The starting design was a 63-residue helical minibinder directed at a DUF1508 domain-containing protein from Apibacter.

Starting design: QPPGAWEPYRRARAALKTRSPEFDSALREFREVIERLKAEENPNVREYGEVMEEAAERAEAAR

Target: MTLTNNNKKFYFEIHKYKDNLFYFNLKDEEGNIYLESDLYVRKTSCQEELKSVIRNFKNEDRFRVIQTFDKKWIFLLRDESGEIIVESPSFETKEEAISLIKNLKNLSLKTPVVDNTKIKN

Backbone model:
């Protein structure tokens, strides 16, 4: 069975965490979250690390797929130094986690980024 | 917002960067998760706990 989501359009969102930290996530057009970043003290650091994460998607050996407490699956992404910089949400199957990793390799620095820290709503 | 098992680790790493006194409490929360996972009968879940422990060890060493 081929993956039905290989046509998805992804974008990043930058968010505040408890008003004093920043993080980003990756979402599709339906609002589903596919990964969450580390927490950063400065927004500029968050923005630079977002670019670094995209570059790391090219290195398959920096991903670790692992089974969680609830028998679901996640992946973790390490940077060059071995630090864990991204955690995925839970997937029902290992194959779903692997499929997303393959799609992430196709993302580039042209991927849209929405800054949700300047909310005027 | 995912309230994942790694949230205390992320707070501990942020505390390292700011030299915040919250590092110890955040890392303690993370180690509580680790202990629970390492006590599981499922070896894949225990392996997850070991991965988290390696991350905790790196964070503590960087203090």
């Amino acid at each position: 069975m081929t993956l039905t989501n290989n046509n998805k359009k992804f974008y990043f969102e930058i968010h505040k965490y408890k008003d004093n930290l920043f993080y980003f996530n990756l979402k599709d057009e339906e609002g589903n979250i596919y990964l969450e970043s580390d927490l950063y003290v400065r927004k500029t650091s968050c923005q630079e690390e977002l670019k670094s994460v995209i570059r790391n998607f090219k290195n398959e050996d920096r991903f670790r797929v692992i089974q969680t407490f609830d028998k679901k699956w996640i992946f973790l992404l390490r940077d060059e130094s071995g630090e864990i910089i991204v955690e995925s949400p839970s997937f029902e199957t290992k194959e779903e986690a692997i499929s997303l990793i393959k799609n992430l390799k196709n993302l580039s620095l042209k991927t849209p980024v929405v800054d949700n820290t300047k909310i005027k709503n | 917002q995912p309230p994942g098992a790694w949230e205390p680790y992320r707070r501990a790493r942020a505390a390292l960067k700011t030299r915040s006194p919250e590092f110890d409490s955040a890392l303690r929360e993370f180690r509580e998760v680790i202990e629970r996972l390492k006590a599981e009968e499922n070896p894949n879940v225990r392996e997850y706990g070991e991965v988290m422990e390696e991350a905790a060890e790196r964070a503590e060493a960087a203090r």

The binder's first helix lay against target residues E36 to L39 and E83 to E87. Its third helix covered the target strand running from R64 to F69, and its second touched F69. All structures and binding outcomes described here were computed, not measured. Each candidate was made from, and compared with, the best design so far, called the template.

## Candidate 1: A14N and V51A

Binder A14, in helix 1, rested on target L21 and L39, while V51, in helix 3, met target I66. With A14N and V51A, the predicted strength of binding shrank. No reliable pose emerged. A polar amide between leucines, reduced hydrophobic cover of I66, or both may have been responsible.

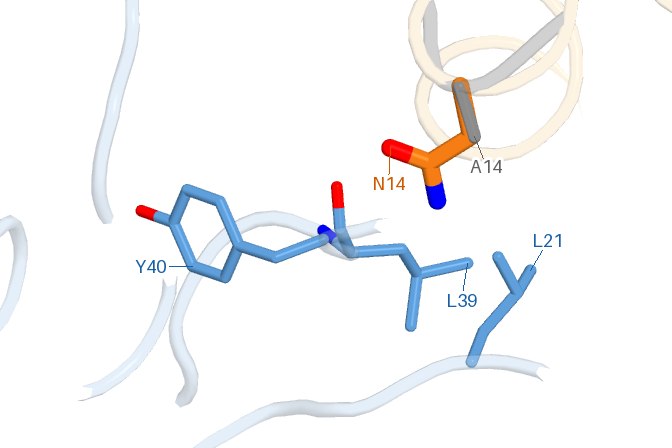
A14N overlaid on the template's pose, with the old side chain gray, the new one orange and target L21, L39 and Y40 blue. Throughout, dashed lines are the polar contacts of just the one model drawn; the description keeps to bonds found in a majority of the models.

## Candidate 2: K17T and Y48W

Binder K17 grazed the target's D38 to V41 loop, whereas Y48, in helix 3, lay against target I66, T68 and I74. The K17T and Y48W variant was predicted to associate less readily than the template. Its placement was uncertain. The larger indole may have fitted the tyrosine's site poorly, although neither substitution was tested alone.

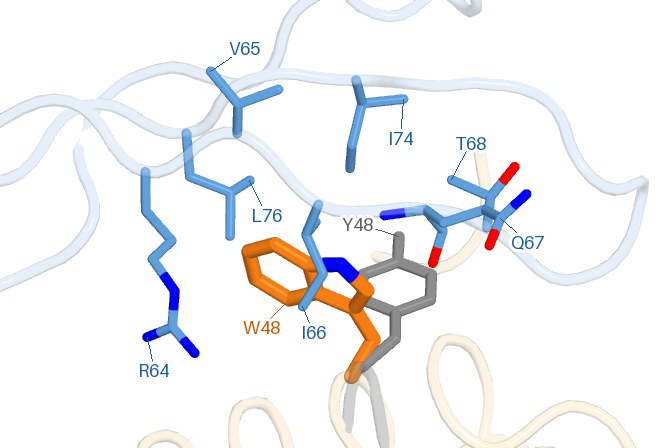
Y48W overlaid on the template's pose, near target I66, T68, I74 and L76.

## Candidate 3: R36Q and E47G

Binder R36, in helix 2, had no steady partner, while E47, in helix 3, formed a salt bridge with target R64. After R36Q and E47G, modelled binding was reduced. No dependable pose resulted, but glycine removed the bridging charge and may have weakened the helix.

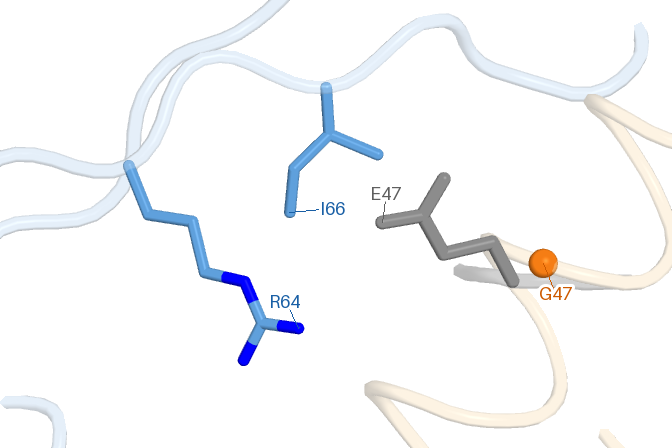
E47G beside target R64 and I66.

## Candidate 4: P3L and E35A

Neither binder P3, in the N-terminal loop, nor E35, in helix 2, touched the target steadily. The computed verdict on P3L with E35A was improved binding, and the pair entered the template. L3 lay against target E36 and L39 and made a backbone hydrogen bond to E36, while binder R10 gained a salt bridge to target D38. A35 still lacked a steady contact. Leucine offers a backbone NH that proline lacks, which may have helped, but its effect was not isolated.

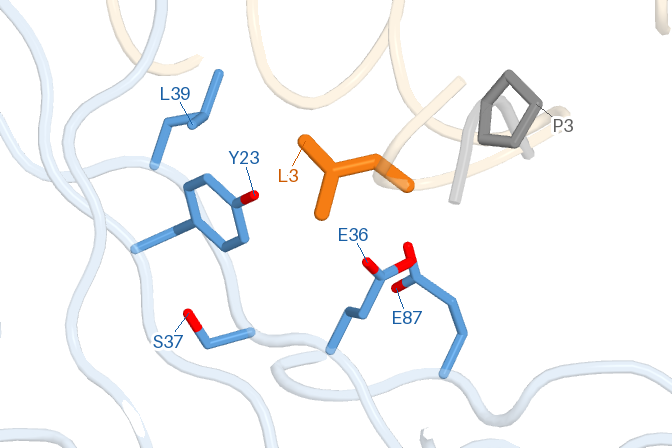
P3L near target E36 and L39, with the previous binder overlaid on the new pose.

## Candidate 5: R10L and E47Q

Binder R10, in helix 1, lay on target D38 and L39, bridged to D38 and E87, and hydrogen-bonded to the I84 backbone. Binder E47 paired with target R64. In silico, the affinity of the R10L and E47Q variant declined relative to the template. It could not be placed reliably, and losing salt bridges on two helices at once was a plausible cause.

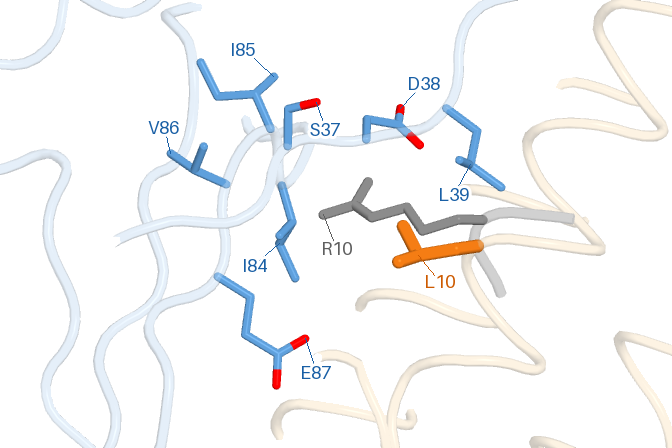
R10L among target D38, L39, I84 and E87.

## Candidate 6: R10M

R10M alone replaced the same arginine, which had bridged to target D38 and E87. Relative to the template, this candidate was expected to bind better, and it was carried forward. M10 kept the packing against target D38 and L39. Binder W6 gained contact with target V86, K17 a salt bridge to target D38, and Y48 a hydrogen bond to target E87, although L3 lost its contacts. Flexible methionine may have preserved the packing while other residues compensated for the charge.

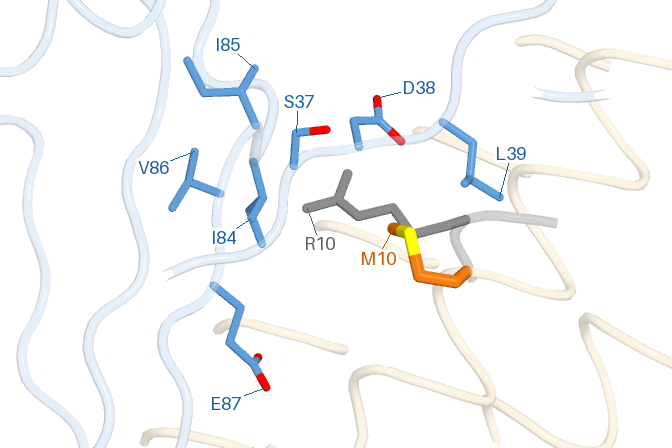
R10M among target D38, L39, V86 and E87.

## Candidate 7: G4F

Binder G4, in the N-terminal loop, only brushed target F69. For the G4F variant, the modelled strength of binding fell. The ring reached target T68 and F69, but binder E7 lost its hydrogen bond to target Y17, and M10 left target D38. Accommodating the ring perhaps disturbed helix 1.

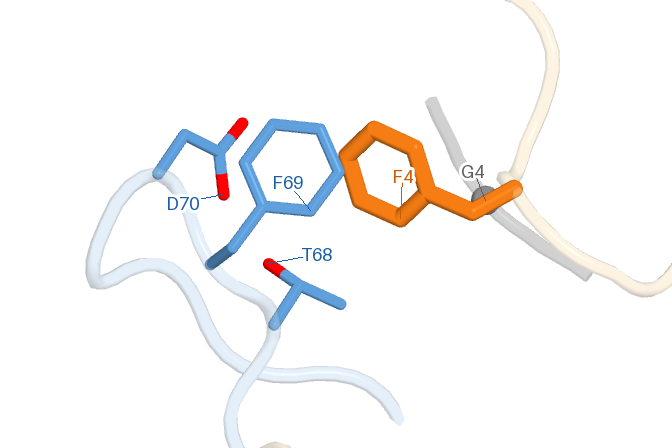
G4F beside target T68, F69 and D70.

## Candidate 8: A55I

Binder A55, in helix 3, made marginal contact with target I84. The A55I variant was predicted to associate far less readily than the template. No trustworthy pose was obtained, so crowding by the larger, branched side chain remained a conjecture.

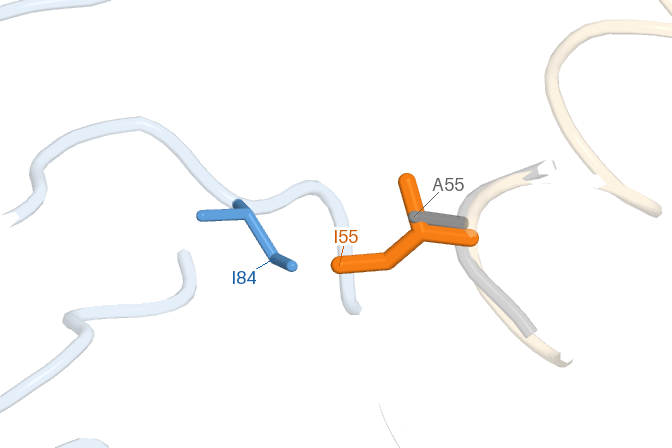
A55I overlaid on the template's pose, next to target I84.

## Candidate 9: E47D

E47D shortened the binder side chain that paired with target R64. Predicted binding after this substitution was improved, and the candidate became the template. D47 kept the salt bridge. Binder L3 gained a backbone-to-backbone hydrogen bond with target F69, and binder A14 and V33 met target Y17 and F69, respectively. Losses included the bridge from binder K17 to target D38. The shorter acid may have seated the binder more favorably.

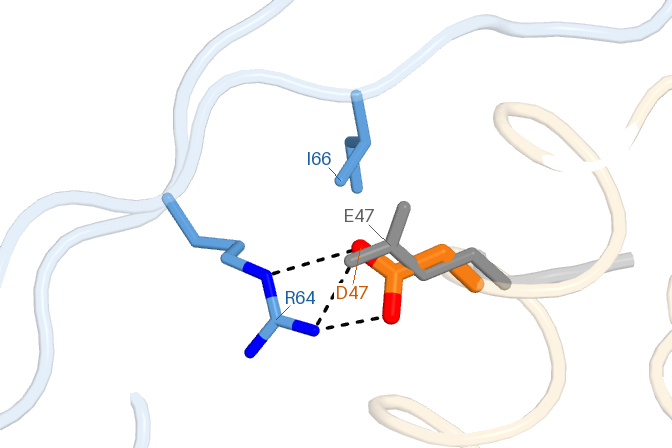
E47D beside target R64 and I66.

## Candidate 10: G4Y and L37Y

Binder G4 skimmed target T68 and F69, and L37, in helix 2, leaned on that same phenylalanine. The computed verdict on G4Y with L37Y was greatly reduced binding. The pose shifted: Y37 stayed on target F69, but Y4 met target E87 and P89, and binder L3 lost its backbone bond. The template's arrangement probably lacked room for one or both rings.

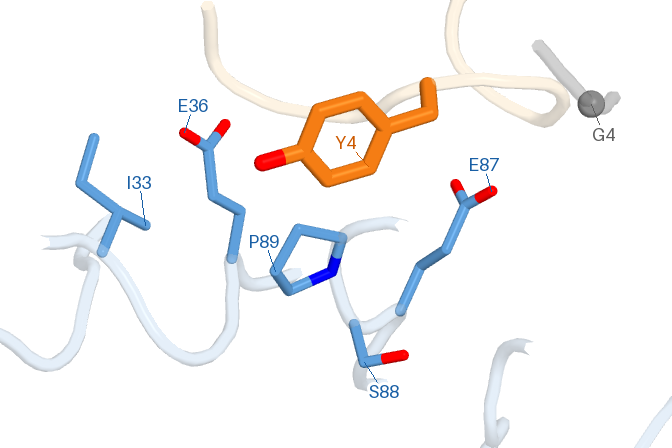
G4Y near target E87 and P89, with the previous binder overlaid on the new pose.

## Candidate 11: W6E

Binder W6, in helix 1, lay across target I84 and E87. In silico, the affinity of the W6E variant declined steeply. The binder moved, E6 touched target D38, and binder L3 and M10 lost contacts. A carboxylate was presumably a poor replacement for a broad ring on this already acidic surface.

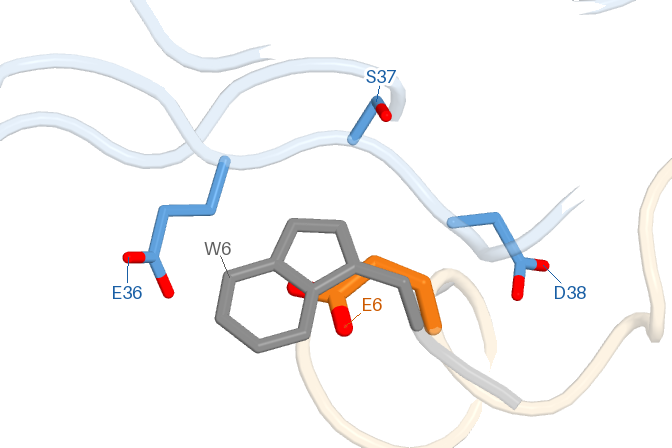
W6E near target E36, S37 and D38, with the previous binder overlaid on the new pose.

## Candidate 12: N44L and R58K

In helix 3, binder N44 touched target Q67 and W73, while R58 bonded to the target's S81 backbone and bridged to E83. Relative to the template, N44L with R58K was expected to bind worse. L44 kept the same neighbors, and K58 bonded to the backbone of target S81 and G82 without bridging to E83. That missing charge pair may have contributed.

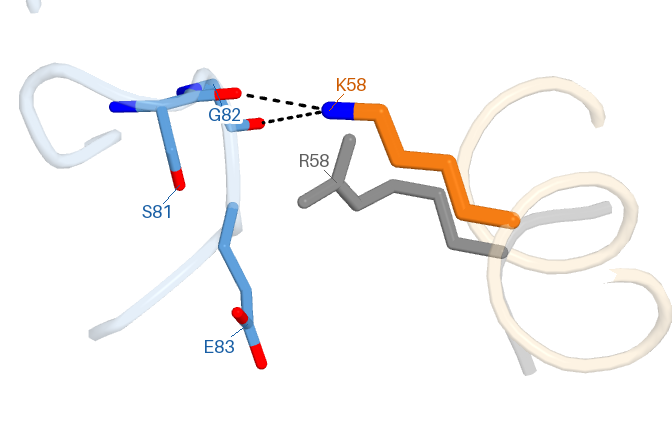
R58K beside target S81, G82 and E83.

## Candidate 13: M10R and A59I

Binder M10 rested on target L39, and A59, in helix 3, had no steady contact. With M10R and A59I, the predicted strength of binding grew markedly, and both were retained. R10 packed against target D38 and L39, bonded to the S37 backbone and now bridged to E36. Binder W6, E7 and Y9 gained contacts, while I59 made no steady ones. Since methionine had earlier outperformed arginine, the gain may have reflected arginine's altered surroundings, an indirect effect of I59, or both.

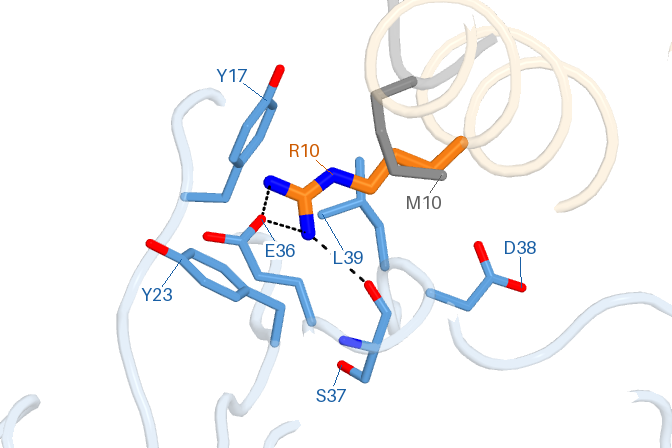
M10R among target E36, S37, D38 and L39.

## Candidate 14: A14L and E40R

Binder A14 sat against target L39, and E40, in a binder loop, against target F69. The A14L and E40R variant was predicted to associate much less readily than the template. Both contacts survived and L14 added target L21, while binder V45 left target T68. These modest changes did not explain so large a decline.

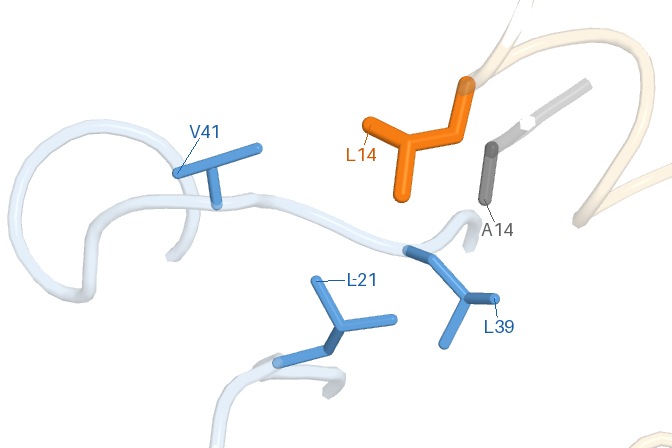
A14L beside target L21, L39 and V41.

## Candidate 15: R10F

R10F replaced the binder arginine that engaged target E36 to L39. Modelled binding after this substitution was reduced. F10 lay on target D38, L39 and I84 in a shifted pose, and binder W6 lost contact with target S37 and V86. A rigid ring probably offered neither arginine's polar bonds nor methionine's flexibility.

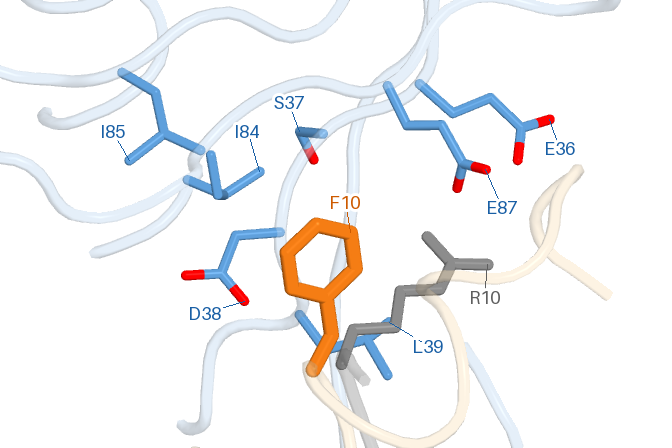
R10F among target D38, L39 and I84.

## Candidate 16: E40I and N44L

Binder E40 touched target F69, and N44 now hydrogen-bonded to target Q67. The computed verdict on E40I with N44L was sharply reduced binding. No reliable pose was found. Leucine cannot make asparagine's side-chain hydrogen bond, a possible cost, but N44L was never tested alone.

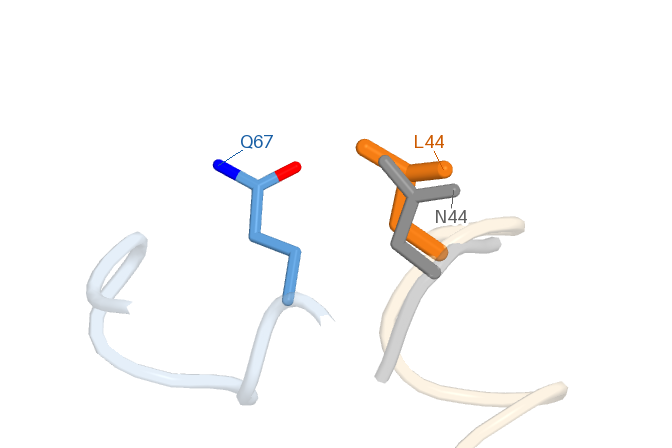
N44L beside target Q67.

## Candidate 17: R13N and V45S

Binder R13, in helix 1, bridged to target D38 and E83, while V45, in helix 3, touched target T68. In silico, the affinity of the R13N and V45S variant declined relative to the template. N13 hydrogen-bonded to both acids, and S45 merely grazed target Q67 and F69. Binder K17 replaced R58 in bridging to target E83. Weaker charge pairing and lost packing may both have mattered.

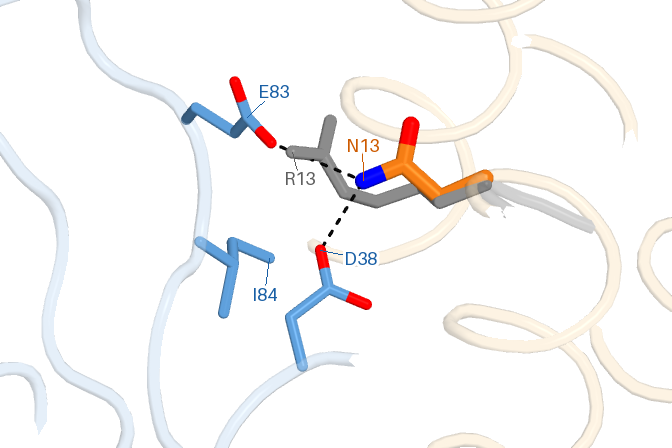
R13N beside target D38, E83 and I84.

## The resulting design

Candidate 13 was the best overall and was predicted to bind far better than the start. It carried P3L, E35A, E47D and A59I, with position 10 returned to arginine.

Final design: QPLGAWEPYRRARAALKTRSPEFDSALREFREVIARLKAEENPNVRDYGEVMEEAAERIEAAR

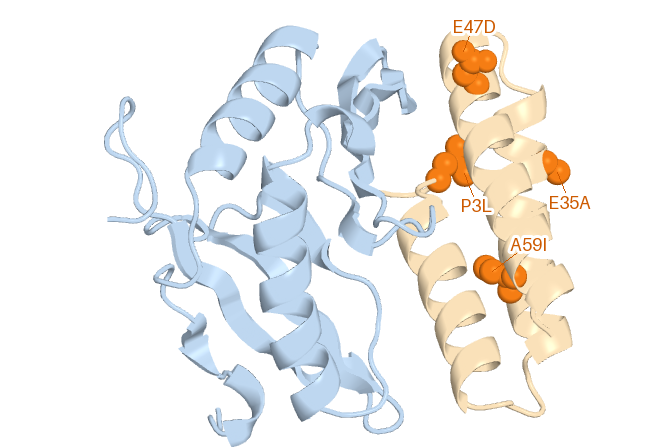
The final complex, with the target pale blue, the binder pale orange and side chains differing from the start as orange spheres.

The predictions favored a first helix combining broad packing with positive charge: tryptophan at position 6 over target I84 to E87, and R10, R13 and K17 facing the target acids E36, D38 and E83. Position 10 suited a long, flexible side chain, arginine or methionine depending on context. In helix 3, they favored aspartate over glutamate at position 47, opposite target R64. The best design also kept Y48 on target I66, T68 and I74, N44 bonded to target Q67, and R58 paired with target E83, although these were tested only in double substitutions. Binder L3, L37 and E40 gathered around target F69.

The predictions argued against an acid at binder position 6, phenylalanine at 10, and added bulk at 4 or 55. Less directly, they discouraged enlarging A14 or removing the charge at 13 or 47.